User: The target is a DNA-packaging protein from Lactobacillaceae: MTDLLNEEQFATLKNYCKIDQSFDDDVLKQLVDSGSMEIARAIDTDLTPAELIKDSRFFVALMKYVEEDYYYRGTGSEVMRFPLQNTTVVNVINQLRTELGSDEQ
The starting antibody Fv, numbered sequentially along each chain: VH: EVQLVQSGAEVKKPGESLNISCKASGYTFTDHDIAWVRQLPGKGLEWMGIIYFFDNDIRYSPSFQGQVTISADKSISTAYLQWRSLKASDSAVYYCARKKPPRWDLDLWGRGTLVTVSS VL: QSVLTQPPSVSGAPGQRVTISCAGSSSNDIKFRYVYWYQQLPGTAPKLLIYGNDKRASGVPDRFSGSKSGTSASLAITGLQAEDEADYYCQSLDVSLDLIMVFGTGTKVTVL

Predicted starting complex, target first:
């Protein structure tokens, strides 16, 4: 199975999350996989993360989702409720939904 | 005004190299991706591959992997399709076409470059 | 590799309706994938007609319509005109490790 993020993108994710160790790399990869599927399904149930990851806005939304999931997992926080919990992620979802349905300009 | 301008027709011999180009104008080149499509004489359309500008990734159809090289020069808004050694079976029209994330349609096409490879 | 199957040709008189089918294979099931349609006039590059199964590209007349039902997609042309004589291709993605674009075999529309 090919990882969704390449080495450069994964390094960017770790920088975004302010992680400078490799101990949690397997956990981060799992969070990338689950988070990317959650966001993709909210955009369009017929799209996969692989179809969306070439859009820089999707990658930013994914990094934010993973950061929140990573840092709040151990605090007893509720699982992030995707449509209503993070305005940055929600705004990207809405923008991409609009562009998937809009006419050519 | 918004267009992809492809290099002119080529007449080549088997074994020769070739580099054909696709220059974008009227839009921001790196906001879109560039795909290449082959059309053999009297045949349908075949996707050859794509360059993604967000992450500089290049992907090929399995049928074309190792047969051609896709590249781009962002400073001059130009994509390239290259052969190291042409075959007679490479005689075709080659199109470049634009794809904008998140969609997967090809909304803007070049006029095509006719490549004729004969002995 | 994988290919979307289209009828080789369809024909109709001016003013009539014609439809072009597009079907996937076991390796390229379009049930859960968007389908796109292109028109290629003789001697010209393809032009996008339909995206997202049923949405017309800018400038495309409303006599062109797309639809998808189950594992088959369809392009309909109503009020057929002489200038509609062209080759038509569907396109979708084969969702594999390589995420390849796949075109249909193409359909020649003839106006009688």

Expert: Every structure and binding effect here is a prediction, with no binder made or tested.

User: Take H:p.Tyr52Ala/H:p.Arg103Phe/H:p.Trp104Asn/L:p.Lys55Asn. The old residues contact the target's Lys54, Leu100, Glu51 and Gly101, respectively. True or false: this would boost affinity.

Expert: False; predicted affinity falls sharply, and no reliable binding position emerges. Losing two aromatic contacts, including H:Trp104's hydrogen bond to the Glu51 backbone, may be responsible.

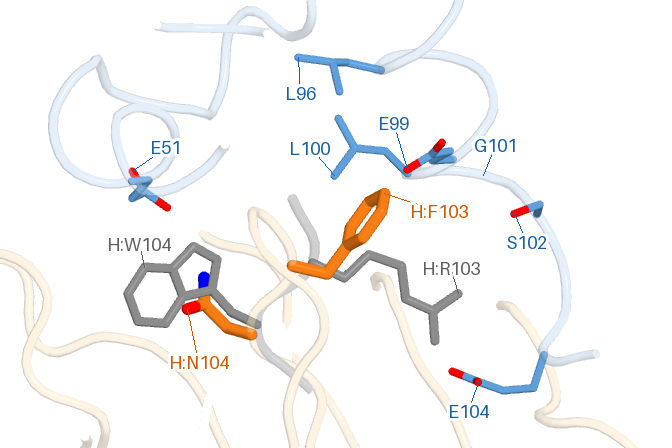
H:p.Arg103Phe/H:p.Trp104Asn overlaid on the earlier pose near Glu51 and Leu100, with old side chains gray, new ones orange and target residues blue. The close-ups each come from a single predicted structure, whose polar contacts are dashed; the description keeps to bonds found in a majority of the models.

User: Next is L:p.Phe32Glu/L:p.Tyr34Lys/L:p.Tyr51Phe/L:p.Asp54Asn. L:Tyr34 hydrogen-bonds to target Asp44 and rests against Leu47. L:Phe32 grazes Asp46, L:Tyr51 grazes Leu100, and L:Asp54 has no lasting contact. How does it fare against the start?

Expert: It is predicted to fare better, so all four changes carry forward. L:Lys34 forms a salt bridge with Asp44, L:Phe51 lies against target residues 101–103, and L:Ser58 gains a hydrogen bond to Asp103. A positive charge plausibly suits the acidic Asp44 loop, though no change is isolated.

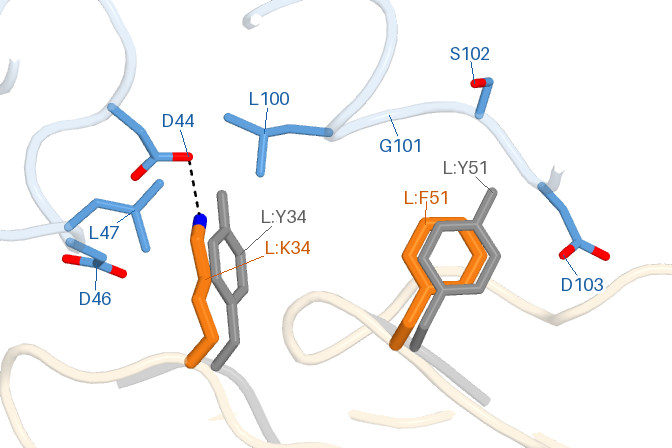
L:p.Tyr34Lys/L:p.Tyr51Phe with target Asp44, Leu47 and Asp103.

User: In H:p.Asp55Glu/L:p.Ser58Glu/L:p.Leu97Ile/L:p.Leu99Ile, H:Asp55 pairs with target Lys54, L:Ser58 bonds to Asp103, L:Leu99 touches Ala50 and Glu51, and L:Leu97 is free. Stronger or weaker than the best design so far?

Expert: Much weaker, the predictions suggest, with no dependable placement. Glutamate may be repelled by Asp103, and even conservative changes in length or branching could spoil a close fit.

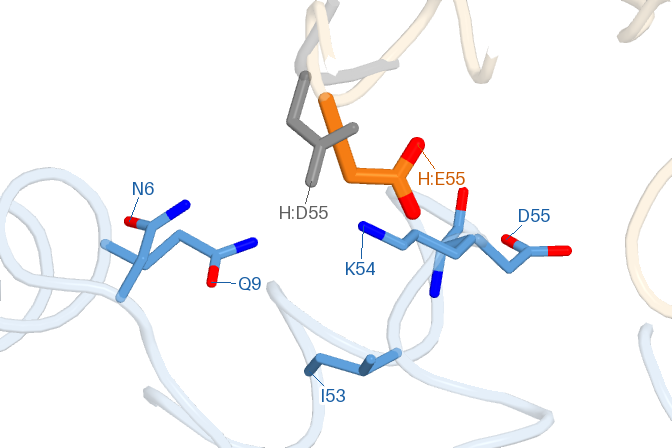
H:p.Asp55Glu overlaid on the earlier pose near target Lys54.

User: Consider H:p.Tyr52Leu/H:p.Phe54Trp/H:p.Pro101Tyr/L:p.Leu99Asp. Both old aromatics press on target Lys54, with H:Phe54 also reaching Asp55, Ser56 and Phe59. H:Pro101 meets Asp55, and L:Leu99 meets Ala50 and Glu51. True or false: affinity rises.

Expert: False; computed affinity drops steeply and the binding mode is unresolved. Larger rings may crowd the Lys54 loop, while aspartate would bring like charge toward Glu51.

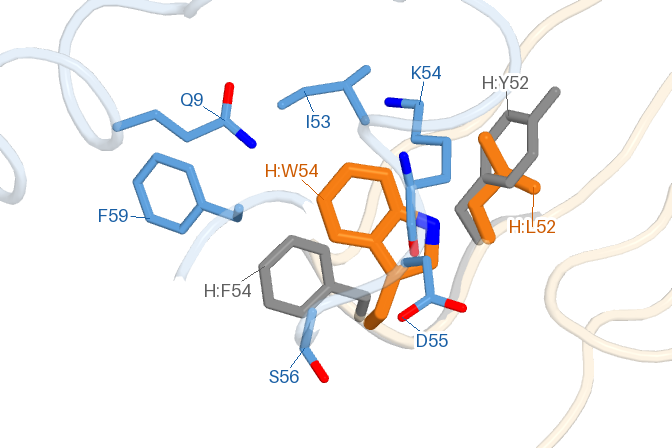
H:p.Tyr52Leu/H:p.Phe54Trp overlaid on the earlier pose near target Lys54 and Phe59.

User: How does L:p.Phe51Tyr/L:p.Ala57Pro/L:p.Leu97Pro/L:p.Met101Trp compare? L:Phe51 lies against target residues 101–103, L:Ala57 brushes Asp103, and the others make no stable contact.

Expert: It is predicted to fare about equally and is not kept. L:Tyr51 only skims Leu100, and hydrogen bonds to Ser102 and Asp103 disappear. That end of the target may contribute little.

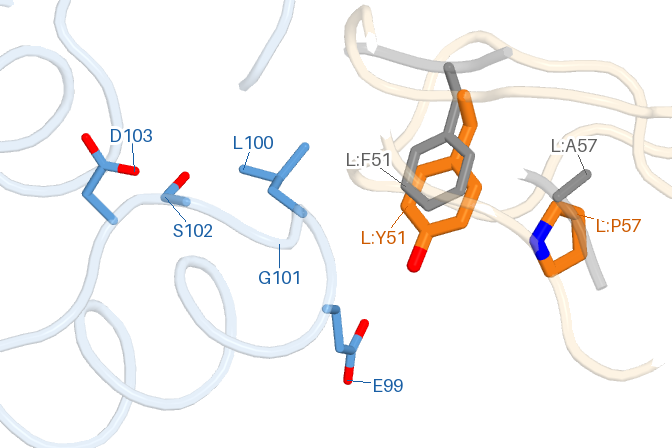
L:p.Phe51Tyr/L:p.Ala57Pro with target residues Glu99 to Asp103.

User: Would H:p.Phe54Lys/L:p.Phe51Asn/L:p.Ala57Arg/L:p.Leu93His be stronger or weaker? The old residues touch the target's Lys54–Phe59 patch, residues 101–103, Asp103 (lightly) and Glu51, respectively.

Expert: Far weaker in the modelling, with no convincing complex. Three hydrophobic contacts turn polar, and the new lysine could repel target Lys54.

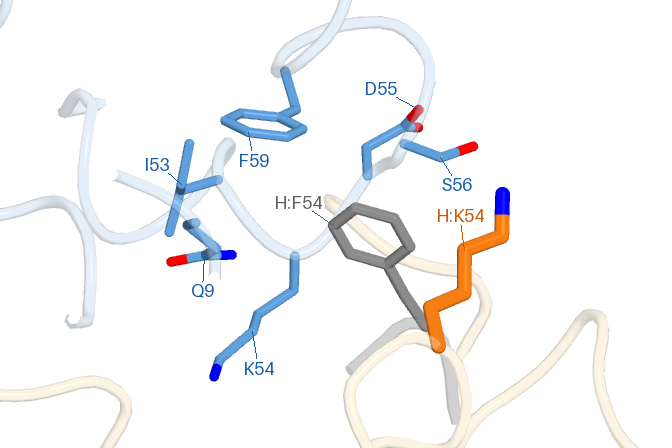
H:p.Phe54Lys overlaid on the earlier pose near target Lys54 and Phe59.

User: Now H:p.Lys100Arg/L:p.Lys31Leu/L:p.Ala57Pro/L:p.Asp98Asn. H:Lys100 forms a salt bridge with target Glu104, L:Ala57 brushes Asp103, and the others hold no contact. True or false: affinity improves.

Expert: True; predicted affinity goes up, and all four changes stay. L:Pro57 still brushes Asp103, while the other new residues make no lasting contact. The gain may be indirect: the Glu104 pairing and some light-chain packing vanish, but unchanged L:Arg33 now forms a salt bridge with target Glu51.

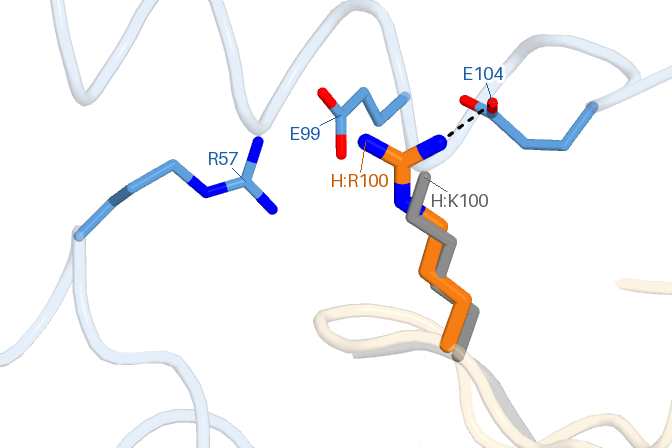
H:p.Lys100Arg with target Arg57, Glu99 and Glu104.

User: What about H:p.Arg100Lys/L:p.Glu32Leu/L:p.Phe51Tyr/L:p.Ile100Glu? L:Glu32 grazes target Asp46, L:Phe51 skims Leu100, Ser102 and Asp103, and the others touch nothing consistently. How does it fare?

Expert: Worse than the best design so far, by prediction. L:Tyr51 grazes Leu100 and Glu104, and the other new residues hold no contact. Such small differences leave the decline unexplained.

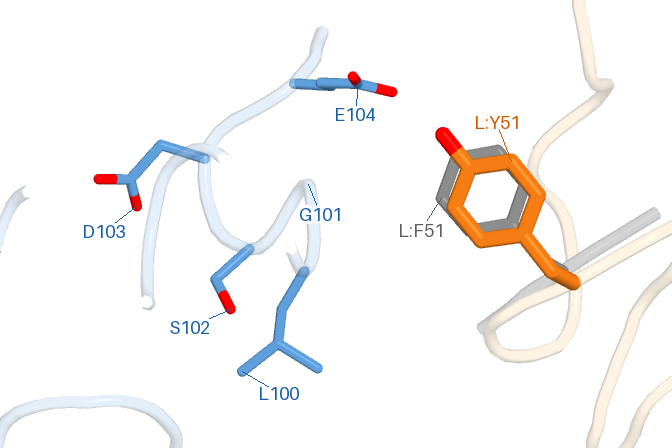
L:p.Phe51Tyr with target Leu100 and Glu104.

User: In H:p.Tyr52Asp/H:p.Asp57Tyr/H:p.Pro102Ile/L:p.Leu99Glu, H:Tyr52 flanks target Lys54 and H:Asp57 pairs with it. H:Pro102 sits on Leu96, Glu99 and Leu100, and L:Leu99 on Ala50 and Glu51. Stronger or weaker?

Expert: Considerably weaker is the prediction, with no settled orientation. Lys54 loses a ring and an established salt-bridge partner, and replacing proline may loosen CDR-H3.

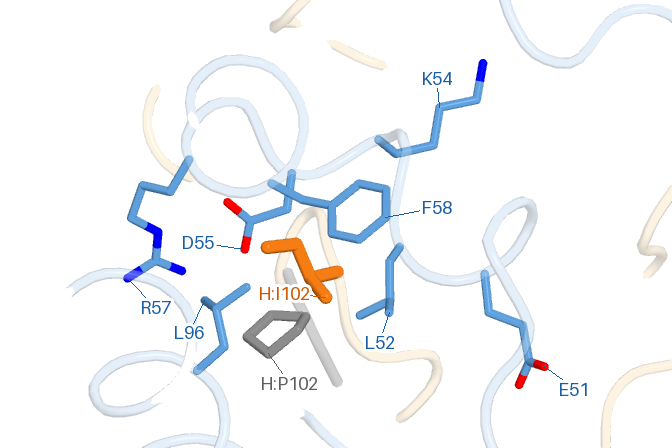
H:p.Pro102Ile overlaid on the earlier pose near target Leu52 and Leu96.

User: Take H:p.Tyr52Asp/H:p.Phe54His/H:p.Asp55Trp/H:p.Pro101Asn. The first three old residues surround target Lys54, and H:Pro101 touches target Asp55. True or false: this tightens binding.

Expert: False; modelled affinity is far lower, and the binder shifts. H:Asp52 pairs with Lys54 but approaches the like-charged Glu51, H:His54 and H:Asn101 touch Lys54, and H:Trp55 reaches Leu4, Ala50 and Ile53. These contacts apparently cannot make up for H:Asp57's lost salt bridge and H:Pro102's lost packing on Leu96 and Glu99.

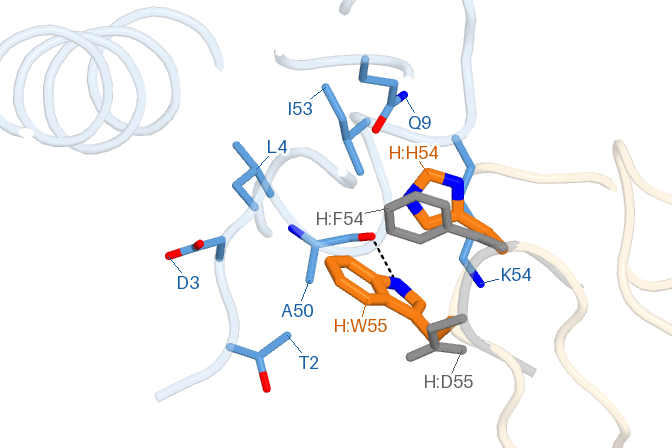
H:p.Phe54His/H:p.Asp55Trp near target Ala50, Ile53 and Lys54, with the old binder overlaid on the new pose.

User: How does H:p.Asp55Ser/H:p.Arg100Trp/L:p.Lys34Phe/L:p.Lys55Arg fare? H:Asp55 pairs with target Lys54 and L:Lys34 with Asp44. L:Lys55 touches Gly101, and H:Arg100 has no regular partner.

Expert: It is predicted to fare much worse. H:Ser55 and L:Arg55 gain backbone hydrogen bonds with Asn6 and Gly101, H:Trp100 grazes Glu99, and L:Phe34 retains packing on Leu47. Both salt bridges are gone, which probably outweighs the additions.

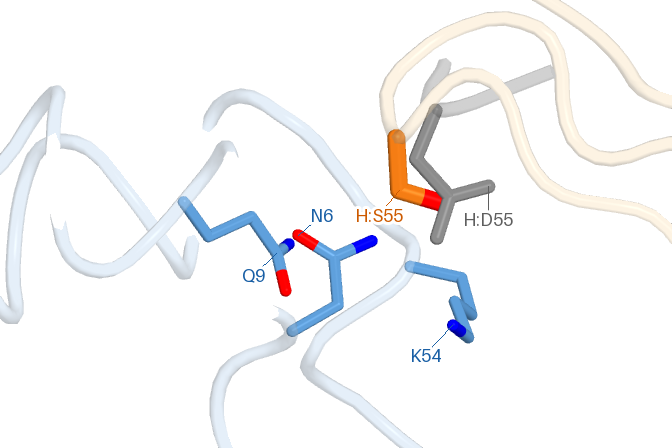
H:p.Asp55Ser with target Asn6, Gln9 and Lys54.

User: H:p.Lys99His replaces a CDR-H3 residue with no stable target contact. Stronger or weaker?

Expert: Stronger, according to the prediction, and it carries forward. Histidine makes no stable contact either, and L:Lys34 stops packing on target Leu47, so the contacts don't explain the gain. Less positive charge at the loop's base might favor its binding shape.

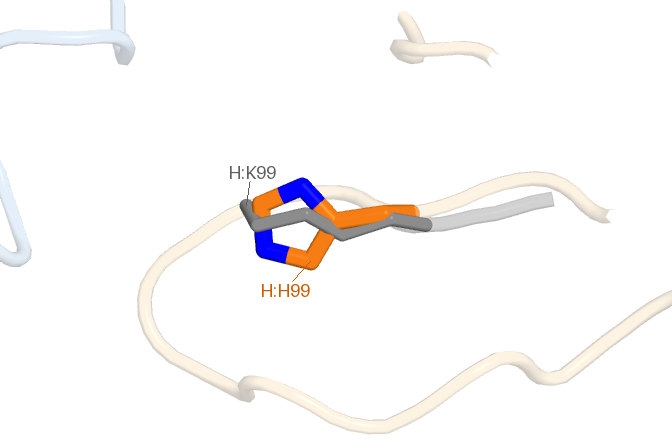
H:p.Lys99His, with no target residue close enough to draw.

User: Next, H:p.Phe54Arg/H:p.Asp55Arg/L:p.Leu93Ile/L:p.Leu99Met. Both heavy-chain residues contact target Lys54, and both leucines contact Glu51. True or false: affinity increases.

Expert: False; expected affinity plunges, leaving no credible binding arrangement. Two arginines replacing a ring and an acid would likely repel Lys54, although the leucine changes may also contribute.

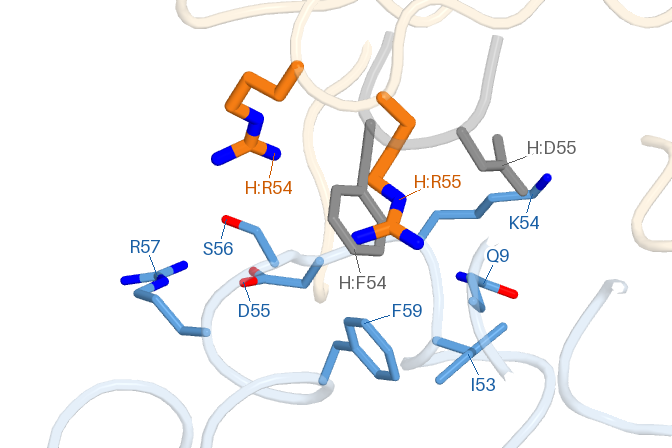
H:p.Phe54Arg/H:p.Asp55Arg with target Lys54, Arg57 and Phe59.

User: H:p.Tyr52Arg alone replaces a ring lying against target Lys54. How does it compare?

Expert: It fares far worse computationally, with no reliable docking position. Here one change suffices. The ring probably cushions the lysine's hydrocarbon stem, whereas arginine brings a competing positive charge. Losing that packing would also fit the alanine, leucine and aspartate mutants.

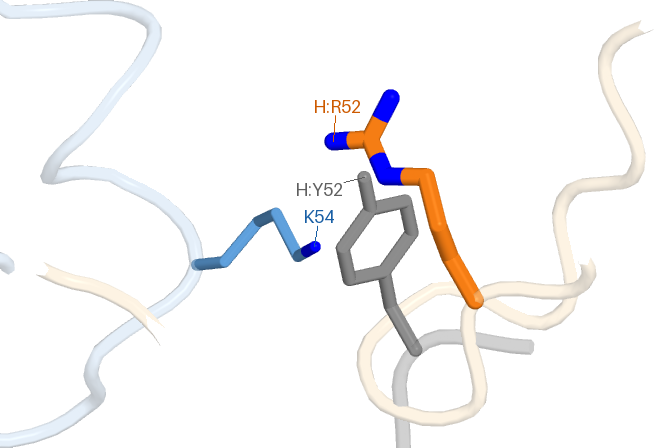
H:p.Tyr52Arg with target Lys54.

User: In H:p.Arg100Ser/L:p.Glu32Pro/L:p.Phe51Tyr/L:p.Leu97Ser, H:Arg100 now lies near the like-charged target Arg57, L:Phe51 skims residues 99–101, and the others lack contacts. Stronger or weaker?

Expert: Much weaker, as modelled, despite removing that possible repulsion. Of the new residues, only L:Tyr51 touches the target, faintly, at Leu100. H:Pro101 loses its backbone hydrogen bond to Arg57, hinting at altered loop shape, but the cause is uncertain.

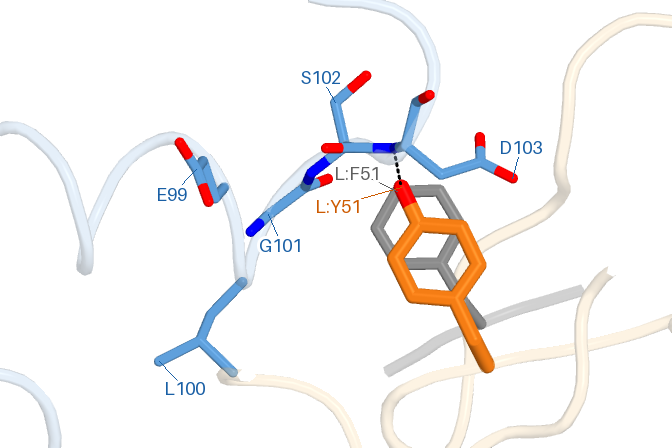
L:p.Phe51Tyr with target Glu99, Leu100 and Gly101.

User: Consider H:p.His99Thr/H:p.Trp104Tyr/L:p.Lys34Tyr/L:p.Phe51Tyr. H:His99 has no contact, H:Trp104 bonds to the target's Glu51 backbone, L:Lys34 pairs with Asp44, and L:Phe51 skims residues 99–101. True or false: affinity goes up.

Expert: False; predicted affinity goes down. H:Tyr104 preserves the Glu51 contacts, L:Tyr34 hydrogen-bonds to Asp44, and L:Tyr51 bonds to the Asp103 backbone. Losing the Asp44 salt bridge, the H:Pro101 bond to Arg57 or H:His99's indirect benefit could explain the decline.

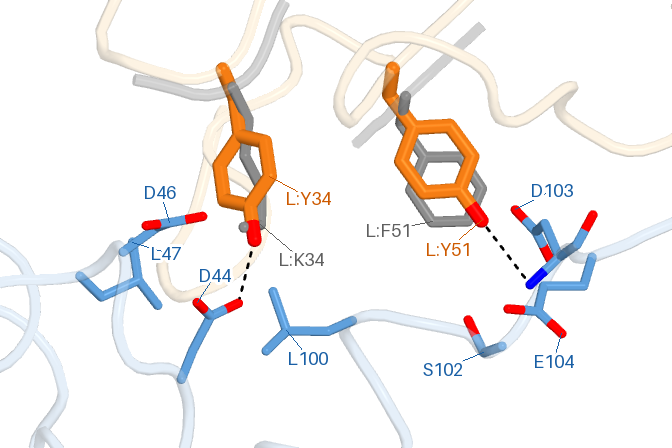
L:p.Lys34Tyr/L:p.Phe51Tyr with target Asp44, Leu47 and Asp103.

User: Which design is best overall?

Expert: The H:p.Lys99His mutant, which also carries L:p.Phe32Glu/L:p.Tyr34Lys/L:p.Tyr51Phe/L:p.Asp54Asn and H:p.Lys100Arg/L:p.Lys31Leu/L:p.Ala57Pro/L:p.Asp98Asn. It is predicted to bind far better than the start, through a confidently modelled interface.

Its sequence: VH: EVQLVQSGAEVKKPGESLNISCKASGYTFTDHDIAWVRQLPGKGLEWMGIIYFFDNDIRYSPSFQGQVTISADKSISTAYLQWRSLKASDSAVYYCARHRPPRWDLDLWGRGTLVTVSS VL: QSVLTQPPSVSGAPGQRVTISCAGSSSNDILERKVYWYQQLPGTAPKLLIFGNNKRPSGVPDRFSGSKSGTSASLAITGLQAEDEADYYCQSLDVSLNLIMVFGTGTKVTVL

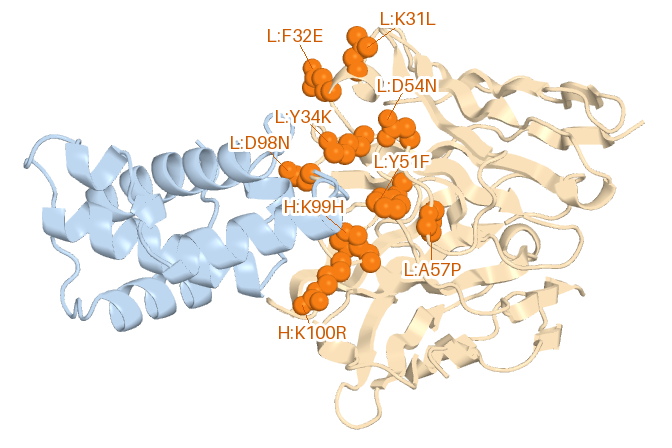
The final complex, with the target pale blue, the binder pale orange and changed side chains as orange spheres.

User: What does this target want from a binder?

Expert: The predictions favor surrounding target Lys54 with rings, H:Tyr52 and H:Phe54, and short acids, H:Asp55 and H:Asp57. They favor compact H:Pro101 against target Asp55 and Arg57, and H:Pro102 and H:Arg103 against the Glu99–Leu100 helix. Target Glu51 is best served by an aromatic hydrogen-bond donor, H:Trp104, with hydrophobic L:Leu93 and L:Leu99 alongside. Positive L:Arg33 and L:Lys34 complement Glu51 and Asp44. Behind the interface, H:His99 is preferred to lysine, and H:Arg100 belongs to the favored combination.

The predictions argue against adding positive charge beside Lys54, removing its flanking rings, putting acids at L:99, or trading salt bridges for neutral contacts. Most changes come in groups, so only H:His99's benefit and H:Arg52's penalty are individually supported.